# Minibinder substitutions against the Thermoprotei signal recognition particle 19 kDa protein

Target sequence: MSRDYKGKKIVIYPQYIDSSIPRSRGRRIPRNIAIPKPRIEEIIEAAEELGLNPKYEESAYPKHWWIKGRIVVDKVGSKLNTLKLIAQKIKDLRK

Starting minibinder, 91 residues: DKMEIEELKRKVIELKKKVPYLKTQDDHMENLRALRNIAKRLVSAEEYKKLRKDFRIARRYLIGLERGGEERVEKLKENILKIIEEALAKQ

Modelled complex:
Amino acid sequence: MSRDYKGKKIVIYPQYIDSSIPRSRGRRIPRNIAIPKPRIEEIIEAAEELGLNPKYEESAYPKHWWIKGRIVVDKVGSKLNTLKLIAQKIKDLRK
Amino acid sequence: DKMEIEELKRKVIELKKKVPYLKTQDDHMENLRALRNIAKRLVSAEEYKKLRKDFRIARRYLIGLERGGEERVEKLKENILKIIEEALAKQ
């Protein structure tokens, strides 16, 4: 499906940090750290503010409008750590 | 730093010249990101906070979350460029 990035970058889908869904549907961080219904544009802005050089990649299935694209960012520590940082930055930007 | 300001002026000119040749969503997003980086370095934190709204709206149109956005993105970028160029002129 999607290209795995080696070592220095990670791929982020909005469901990874979405507090409104359970882990079985794709959330990868604790619910209390995640944020509800994050949007692609929020992930991009958060990554830019963190200096993580985000790049947006469109879905391979453009006629399936419900299948959204993804964001590739520089990794900070672990994949989990990077996801937590972005979720926290989105919380700050929403204030 | 006077050399930094001249570099930023050249970069703004370069970014403006590229606009008619931007074809992909990635090209448009990279162009917008470069403008954001310049704005963040040149304008006050207070003024940058106001520009964040314009950048957010432009990104939303570019990634297809709102329809009919090409004219709006152009107008938003014109406003952003105006503010950047005014800040460069004060250096």

The site on the signal recognition particle 19 kDa protein centered on an acidic helix, where E41, E45, E48 and E49 lay around the hydrophobic I40 and I44. Next to it ran a loop and strand carrying N53, P54, K55 and Y56.

The binder faced this surface with helices 2 and 3. Its R33, R36, K40, R52, R59 and R60 formed salt bridges with the target's glutamates, and its D26 paired with target K55. Binder M29 lay against target I44, while binder I63 covered target I40, E41 and Y56.

All structures and binding outcomes here were computed predictions, not measurements. Each mutant was built on, and compared with, the parent sequence, meaning the best design at that point.

## The periphery and the helix 2 face

The first mutant was K11→E + E66→P, in binder helices 1 and 3. Neither original residue had a steady contact with the target. The predicted verdict on the pair was beneficial, and it became the parent sequence. The new residues made no steady contact either, and binder R59 lost its salt bridge to target E45, so the contacts did not explain the gain.

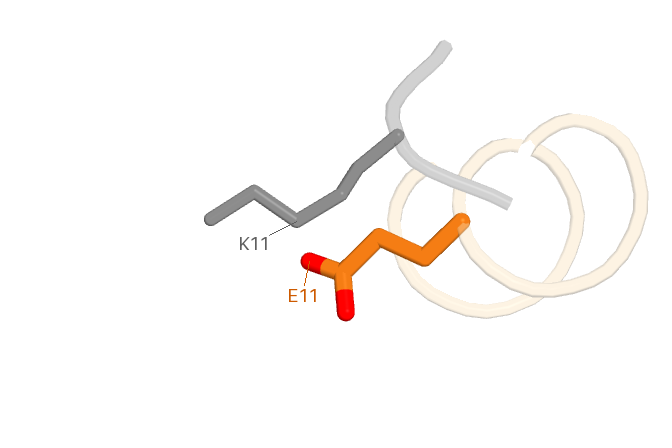
Binder K11→E, with no target residue near enough to draw; close-ups show the old side chain in gray, the new one in orange and target residues in blue. Each close-up shows one of several predicted models, with close polar atoms joined by dashes; the discussion ignores those that don't recur across predictions.

R33→K + R56→H altered both contact helices. Binder R33 had rested on target E48 and hydrogen-bonded to the backbone of target P54, while binder R56 had formed a salt bridge with target E45. Predicted binding suffered badly, and the mutant could not be placed reliably on the target. Lysine keeps the charge but lacks arginine's broad hydrogen-bonding group, and histidine is shorter and mostly neutral, so either change could have been responsible.

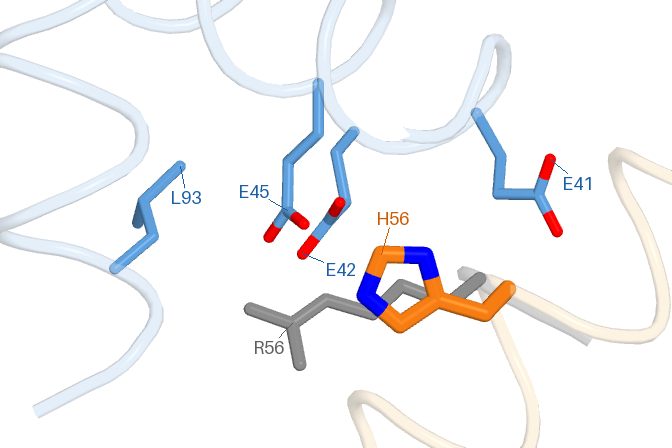
Binder R56→H with target E41, E42, E45 and L93.

H28→F replaced a helix 2 residue that had no lasting contact with the target. The substitution was predicted to favor complex formation and was carried forward. F28 also stayed off the target, but binder M29 gained packing against target P54 and K55, and target E48 gained a salt bridge from binder R33 while losing one from binder R59. The phenylalanine may have acted indirectly, by adjusting how helix 2 sat.

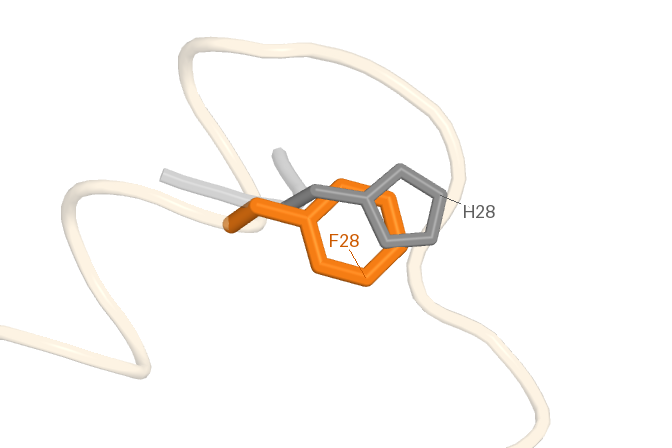
Binder H28→F, with no target residue close enough to be drawn.

## Along the acidic helix

K40→F changed the helix 2 lysine that paired with target E49. With it applied, computed binding was greatly reduced, and no dependable bound arrangement emerged. Trading a salt bridge for a nonpolar ring beside a carboxylate was the likely cost.

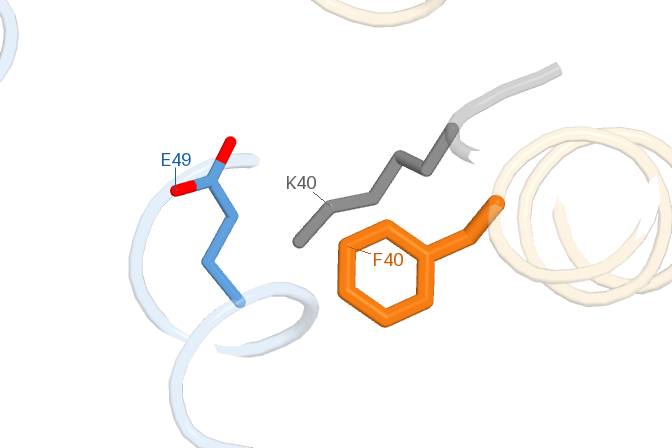
Binder K40→F beside target E49.

Q25→W + R52→W put a tryptophan in each contact helix. Binder Q25 had leaned on target Y56. Binder R52 had bridged to target E45, and had both packed against target L93 and hydrogen-bonded to its backbone. The modelled effect was strongly detrimental, leaving the binder without a well-defined position. Added bulk or the loss of R52's polar bonds could have explained it, but the two substitutions were not separated.

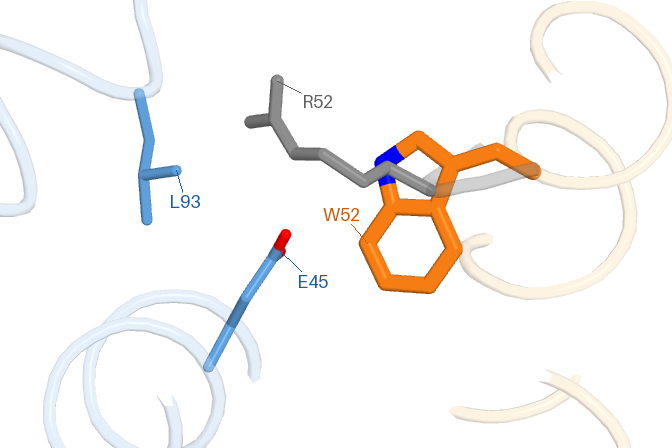
Binder R52→W with target E45 and L93.

R33→A truncated the helix 2 arginine, which by now packed against target E48 and N53, formed a salt bridge with E48 and bonded to the P54 backbone. Here, predicted binding suffered. The alanine only grazed E48, and binder D26 lost its bridge to target K55. Binder R36 and R59 both picked up salt bridges to target E48, apparently too little to replace R33's reach into the target loop.

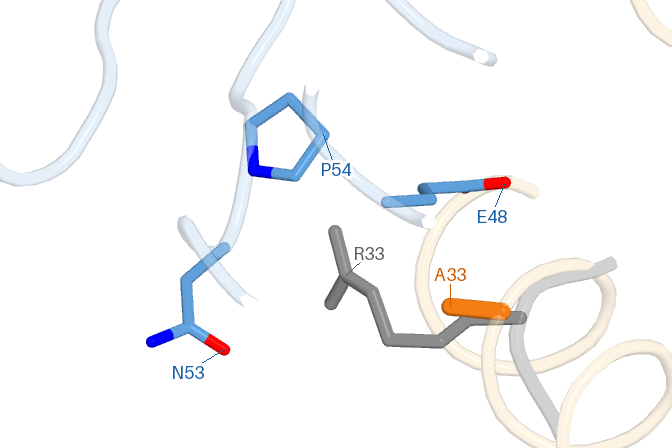
Binder R33→A with target E48, N53 and P54.

R36→H + R59→K changed two arginines. Binder R36, on helix 2, had lain against target E48 and paired with target E49; binder R59, on helix 3, had stretched across target I44 and E45. The combination was computed to disfavor complex formation heavily, and it gave no trustworthy pose. Histidine probably could not keep the E49 bridge, though this mutant alone could not apportion the loss.

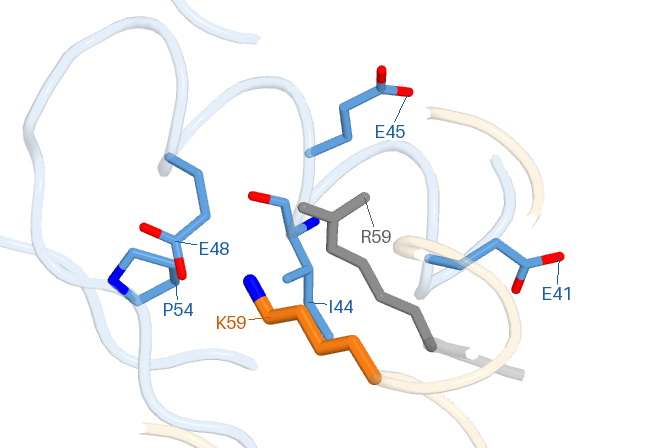
Binder R59→K, laid onto the earlier design's pose, with target E41, I44, E45, E48 and P54.

R59→K was then made alone, again replacing the arginine over target I44 and E45. With this applied, expected binding was reduced, though less than in the double mutant, suggesting that R36→H had added harm there. The lysine packed against target E41 and I44 and bridged to E48, but left E45. Meanwhile binder R33 lost its hold on target E48, and binder M29 came away from target K55. Positive charge alone seemed insufficient here, and the lysine may have competed with R33.

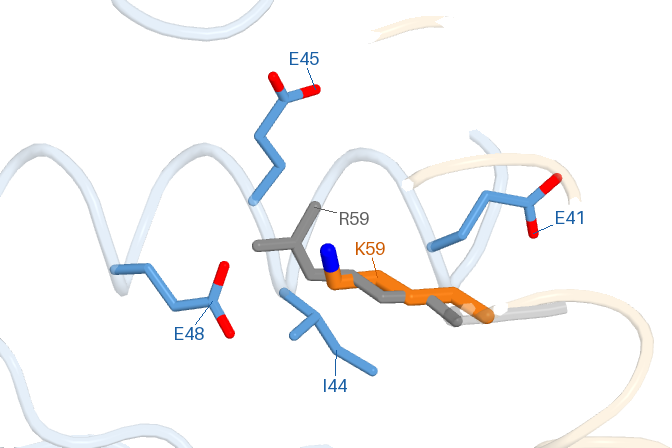
Binder R59→K with target E41, I44, E45 and E48.

## The hydrophobic patch and its polar borders

M29→V shortened the helix 2 methionine that spanned target I44, P54, K55 and Y56. The predicted verdict was detrimental. Valine merely brushed P54, and a new salt bridge from binder R36 to target E48 did not make up the difference. The short, branched side chain probably could not reach across the patch.

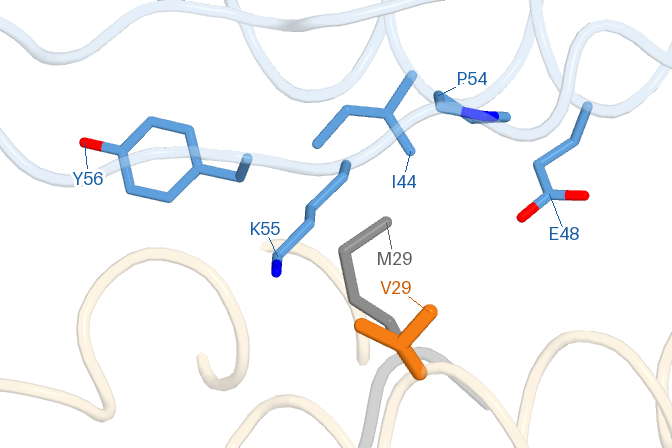
Binder M29→V with target I44, E48, P54, K55 and Y56.

R52→E + P66→N fell on helix 3, where binder R52 held target E45 and L93, and binder P66 had come to rest against target E58. For this pair, modelled binding suffered severely. E52 made no steady contact, and N66 scarcely reached E58. Binder Y48 also lost its hydrogen bond to target E49, and binder R60 its packing against target E41. Repulsion between the new glutamate and target E45 was a plausible cause, although losing the proline may have contributed.

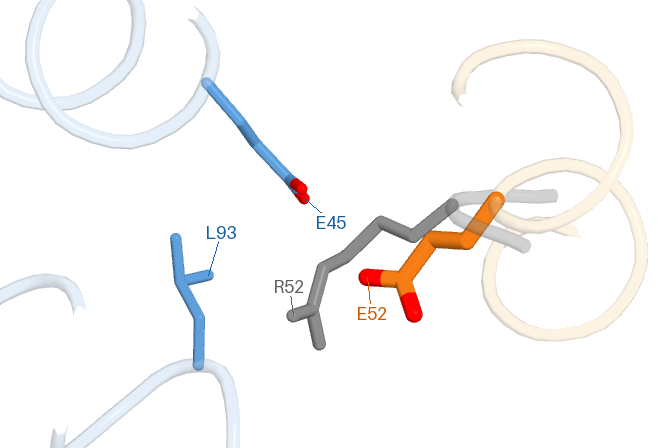
Binder R52→E with target E45 and L93.

R33→N placed a short amide where the binder's arginine had engaged target E48, N53 and P54. This was predicted to disfavor complex formation strongly, with no reliable placement of the binder. Asparagine presumably lacked the reach and charge to link the target's helix and loop. The contacts did not show why it fared worse than alanine.

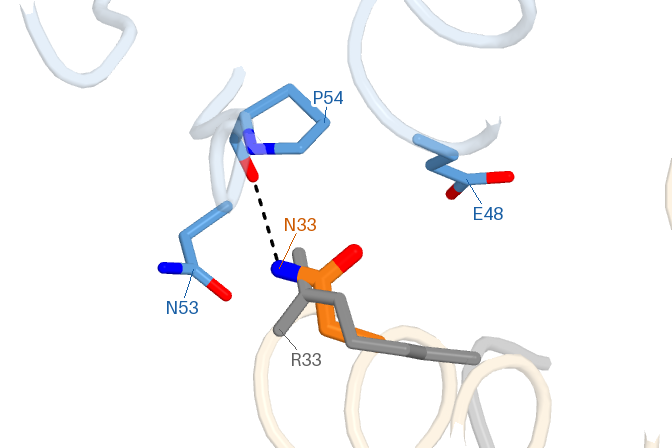
Binder R33→N with target E48, N53 and P54.

R36→L + P66→E replaced the binder's arginine at target E48 and E49 and its proline at target E58. With both applied, computed binding was sharply reduced, and the bound geometry became uncertain. Leucine cannot form a salt bridge, which may have mattered more, since the starting design had bound in the model with glutamate at position 66. Neither substitution was tested alone.

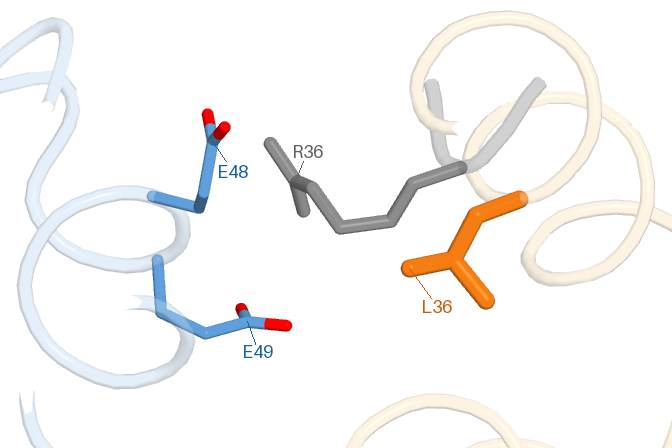
Binder R36→L, laid onto the earlier design's pose, with target E48 and E49.

R52→I + I63→T changed two parts of helix 3: binder R52, at target E45 and L93, and binder I63, nestled among target I40, E41, I44 and Y56. The mutant was predicted to be highly detrimental and yielded no convincing complex. It removed a charge facing an acid and put a smaller, polar residue on a largely nonpolar surface, and either mismatch might have sufficed.

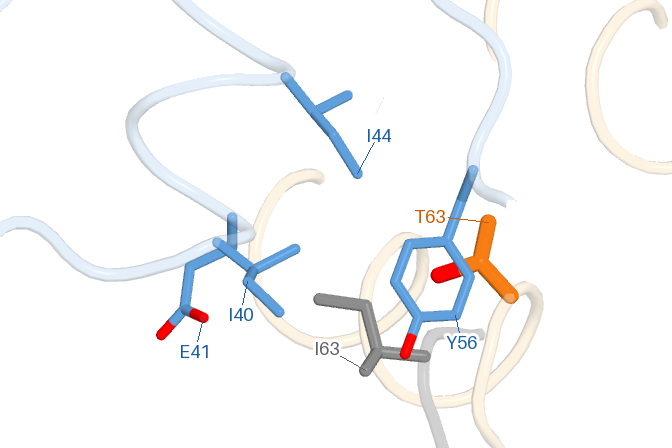
Binder I63→T, laid onto the earlier design's pose, with target I40, E41, I44 and Y56.

M29→F + R56→V exchanged the binder's methionine over target I44, P54, K55 and Y56, along with an arginine paired with target E45. In this case, expected binding suffered. Phenylalanine kept the methionine's partners, whereas valine hardly touched E45. Binder R59 gained packing against target E41 and a bridge to E48, but binder R33 lost target E48 and binder Y48 lost target E49. The missing E45 bridge, or crowding of R33 by the ring, could have accounted for the decline.

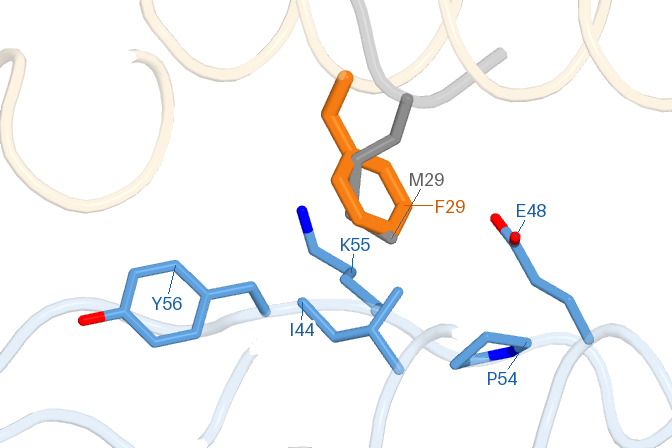
Binder M29→F with target I44, E48, P54, K55 and Y56.

## The helix 3 face and the outer surface

R59→Y was made on a parent sequence still carrying only K11→E + H28→F + E66→P, in which binder R59 lay over target I44 and E45. The substitution was computed to favor complex formation and was kept. Tyrosine packed against target E41 as well as I44 and E45. Binder Y48 gained packing against target E49, and binder L62 against target Y56, although binder M29 lost target K55. Together with the lysine result, this suggested that the position rewarded a broad packing surface more than charge.

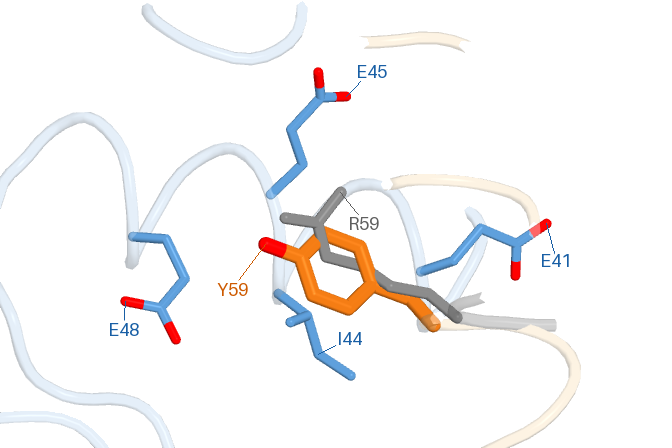
Binder R59→Y with target E41, I44, E45 and E48.

R33→Y + R56→Y made the same exchange at two other binder arginines, the first engaged with target E48, N53 and P54, the second packed against and paired with target E45. With these applied, predicted binding was greatly reduced, and the binder found no clear position. Unlike R59 just before its replacement, both had been making salt bridges, which tyrosine could not supply. That was the likely problem, though the share of each was unknown.

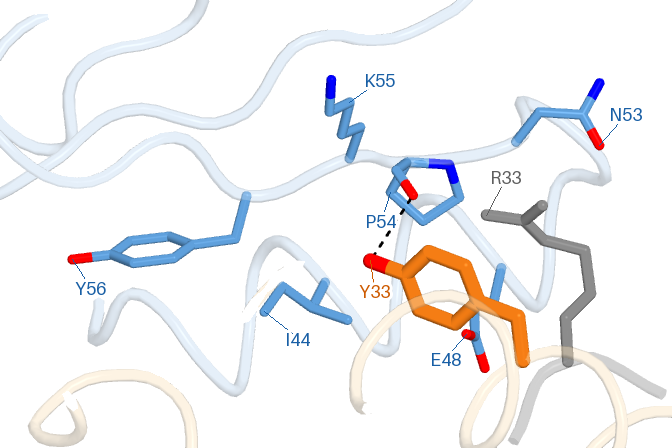
Binder R33→Y with target I44, E48, N53, P54, K55 and Y56.

R60→E + R67→Y lay farther along helix 3. Binder R60 had packed against and paired with target E41 while sitting near the like-charged target R39, and binder R67 had only skimmed target P62. The computed verdict was strongly detrimental. E60 gained a salt bridge to target R39 but now pressed its negative charge against target E41. Y67 packed against target P62, and binder L62 lost target Y56. Pairing with E41 may have been worth more than pairing with R39, although an effect of the tyrosine could not be excluded.

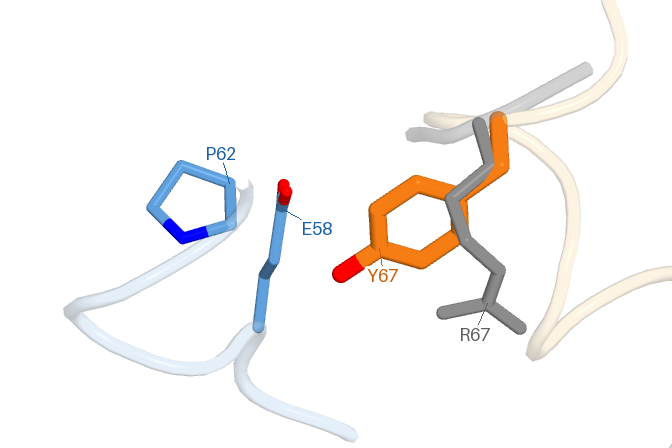
Binder R67→Y with target E58 and P62.

I13→E + D27→E changed residues in binder helices 1 and 2, neither in steady contact with the target. For this pair, predicted binding improved, and the mutant became the parent sequence. Neither glutamate engaged the target steadily, so the contacts offered no explanation.

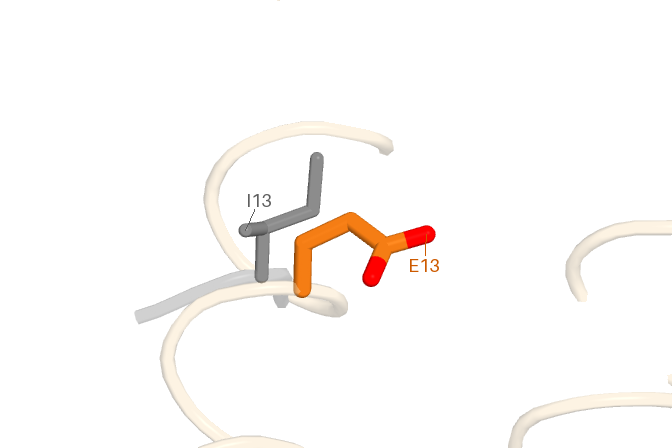
Binder I13→E, with no target residue close enough to be drawn.

## The whole interface

The best design carried K11→E + I13→E + D27→E + H28→F + R59→Y + E66→P. Its predicted binding was far better than that of the starting design, and its interface was modelled with confidence.

Final sequence: DKMEIEELKREVEELKKKVPYLKTQDEFMENLRALRNIAKRLVSAEEYKKLRKDFRIAYRYLIGLPRGGEERVEKLKENILKIIEEALAKQ

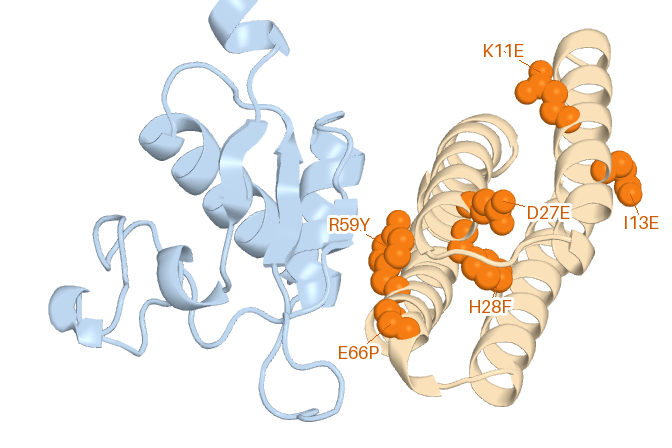
The final complex, with the target in pale blue, the binder in pale orange and the side chains that differ from the start as orange spheres.

The predictions favored positive side chains along the target's glutamates: binder R33 at target E48, binder R36 and K40 at E49, binder R52 and R56 at E45, and binder R60 at E41. Single substitutions supported K40 and R33, the latter also reaching the backbone of target P54. Evidence for the others came from double mutants and was less certain.

Around target I44, the predictions favored side chains large enough to cover the surface: methionine over valine at binder position 29, tyrosine over arginine or lysine at 59, and, more tentatively, isoleucine at 63. They disfavored shortening, neutralizing or reversing the salt-bridging residues, including replacing them with aromatic rings. Several predicted gains came from positions with no steady target contact, so those merited exploration too, even though the interface did not explain them.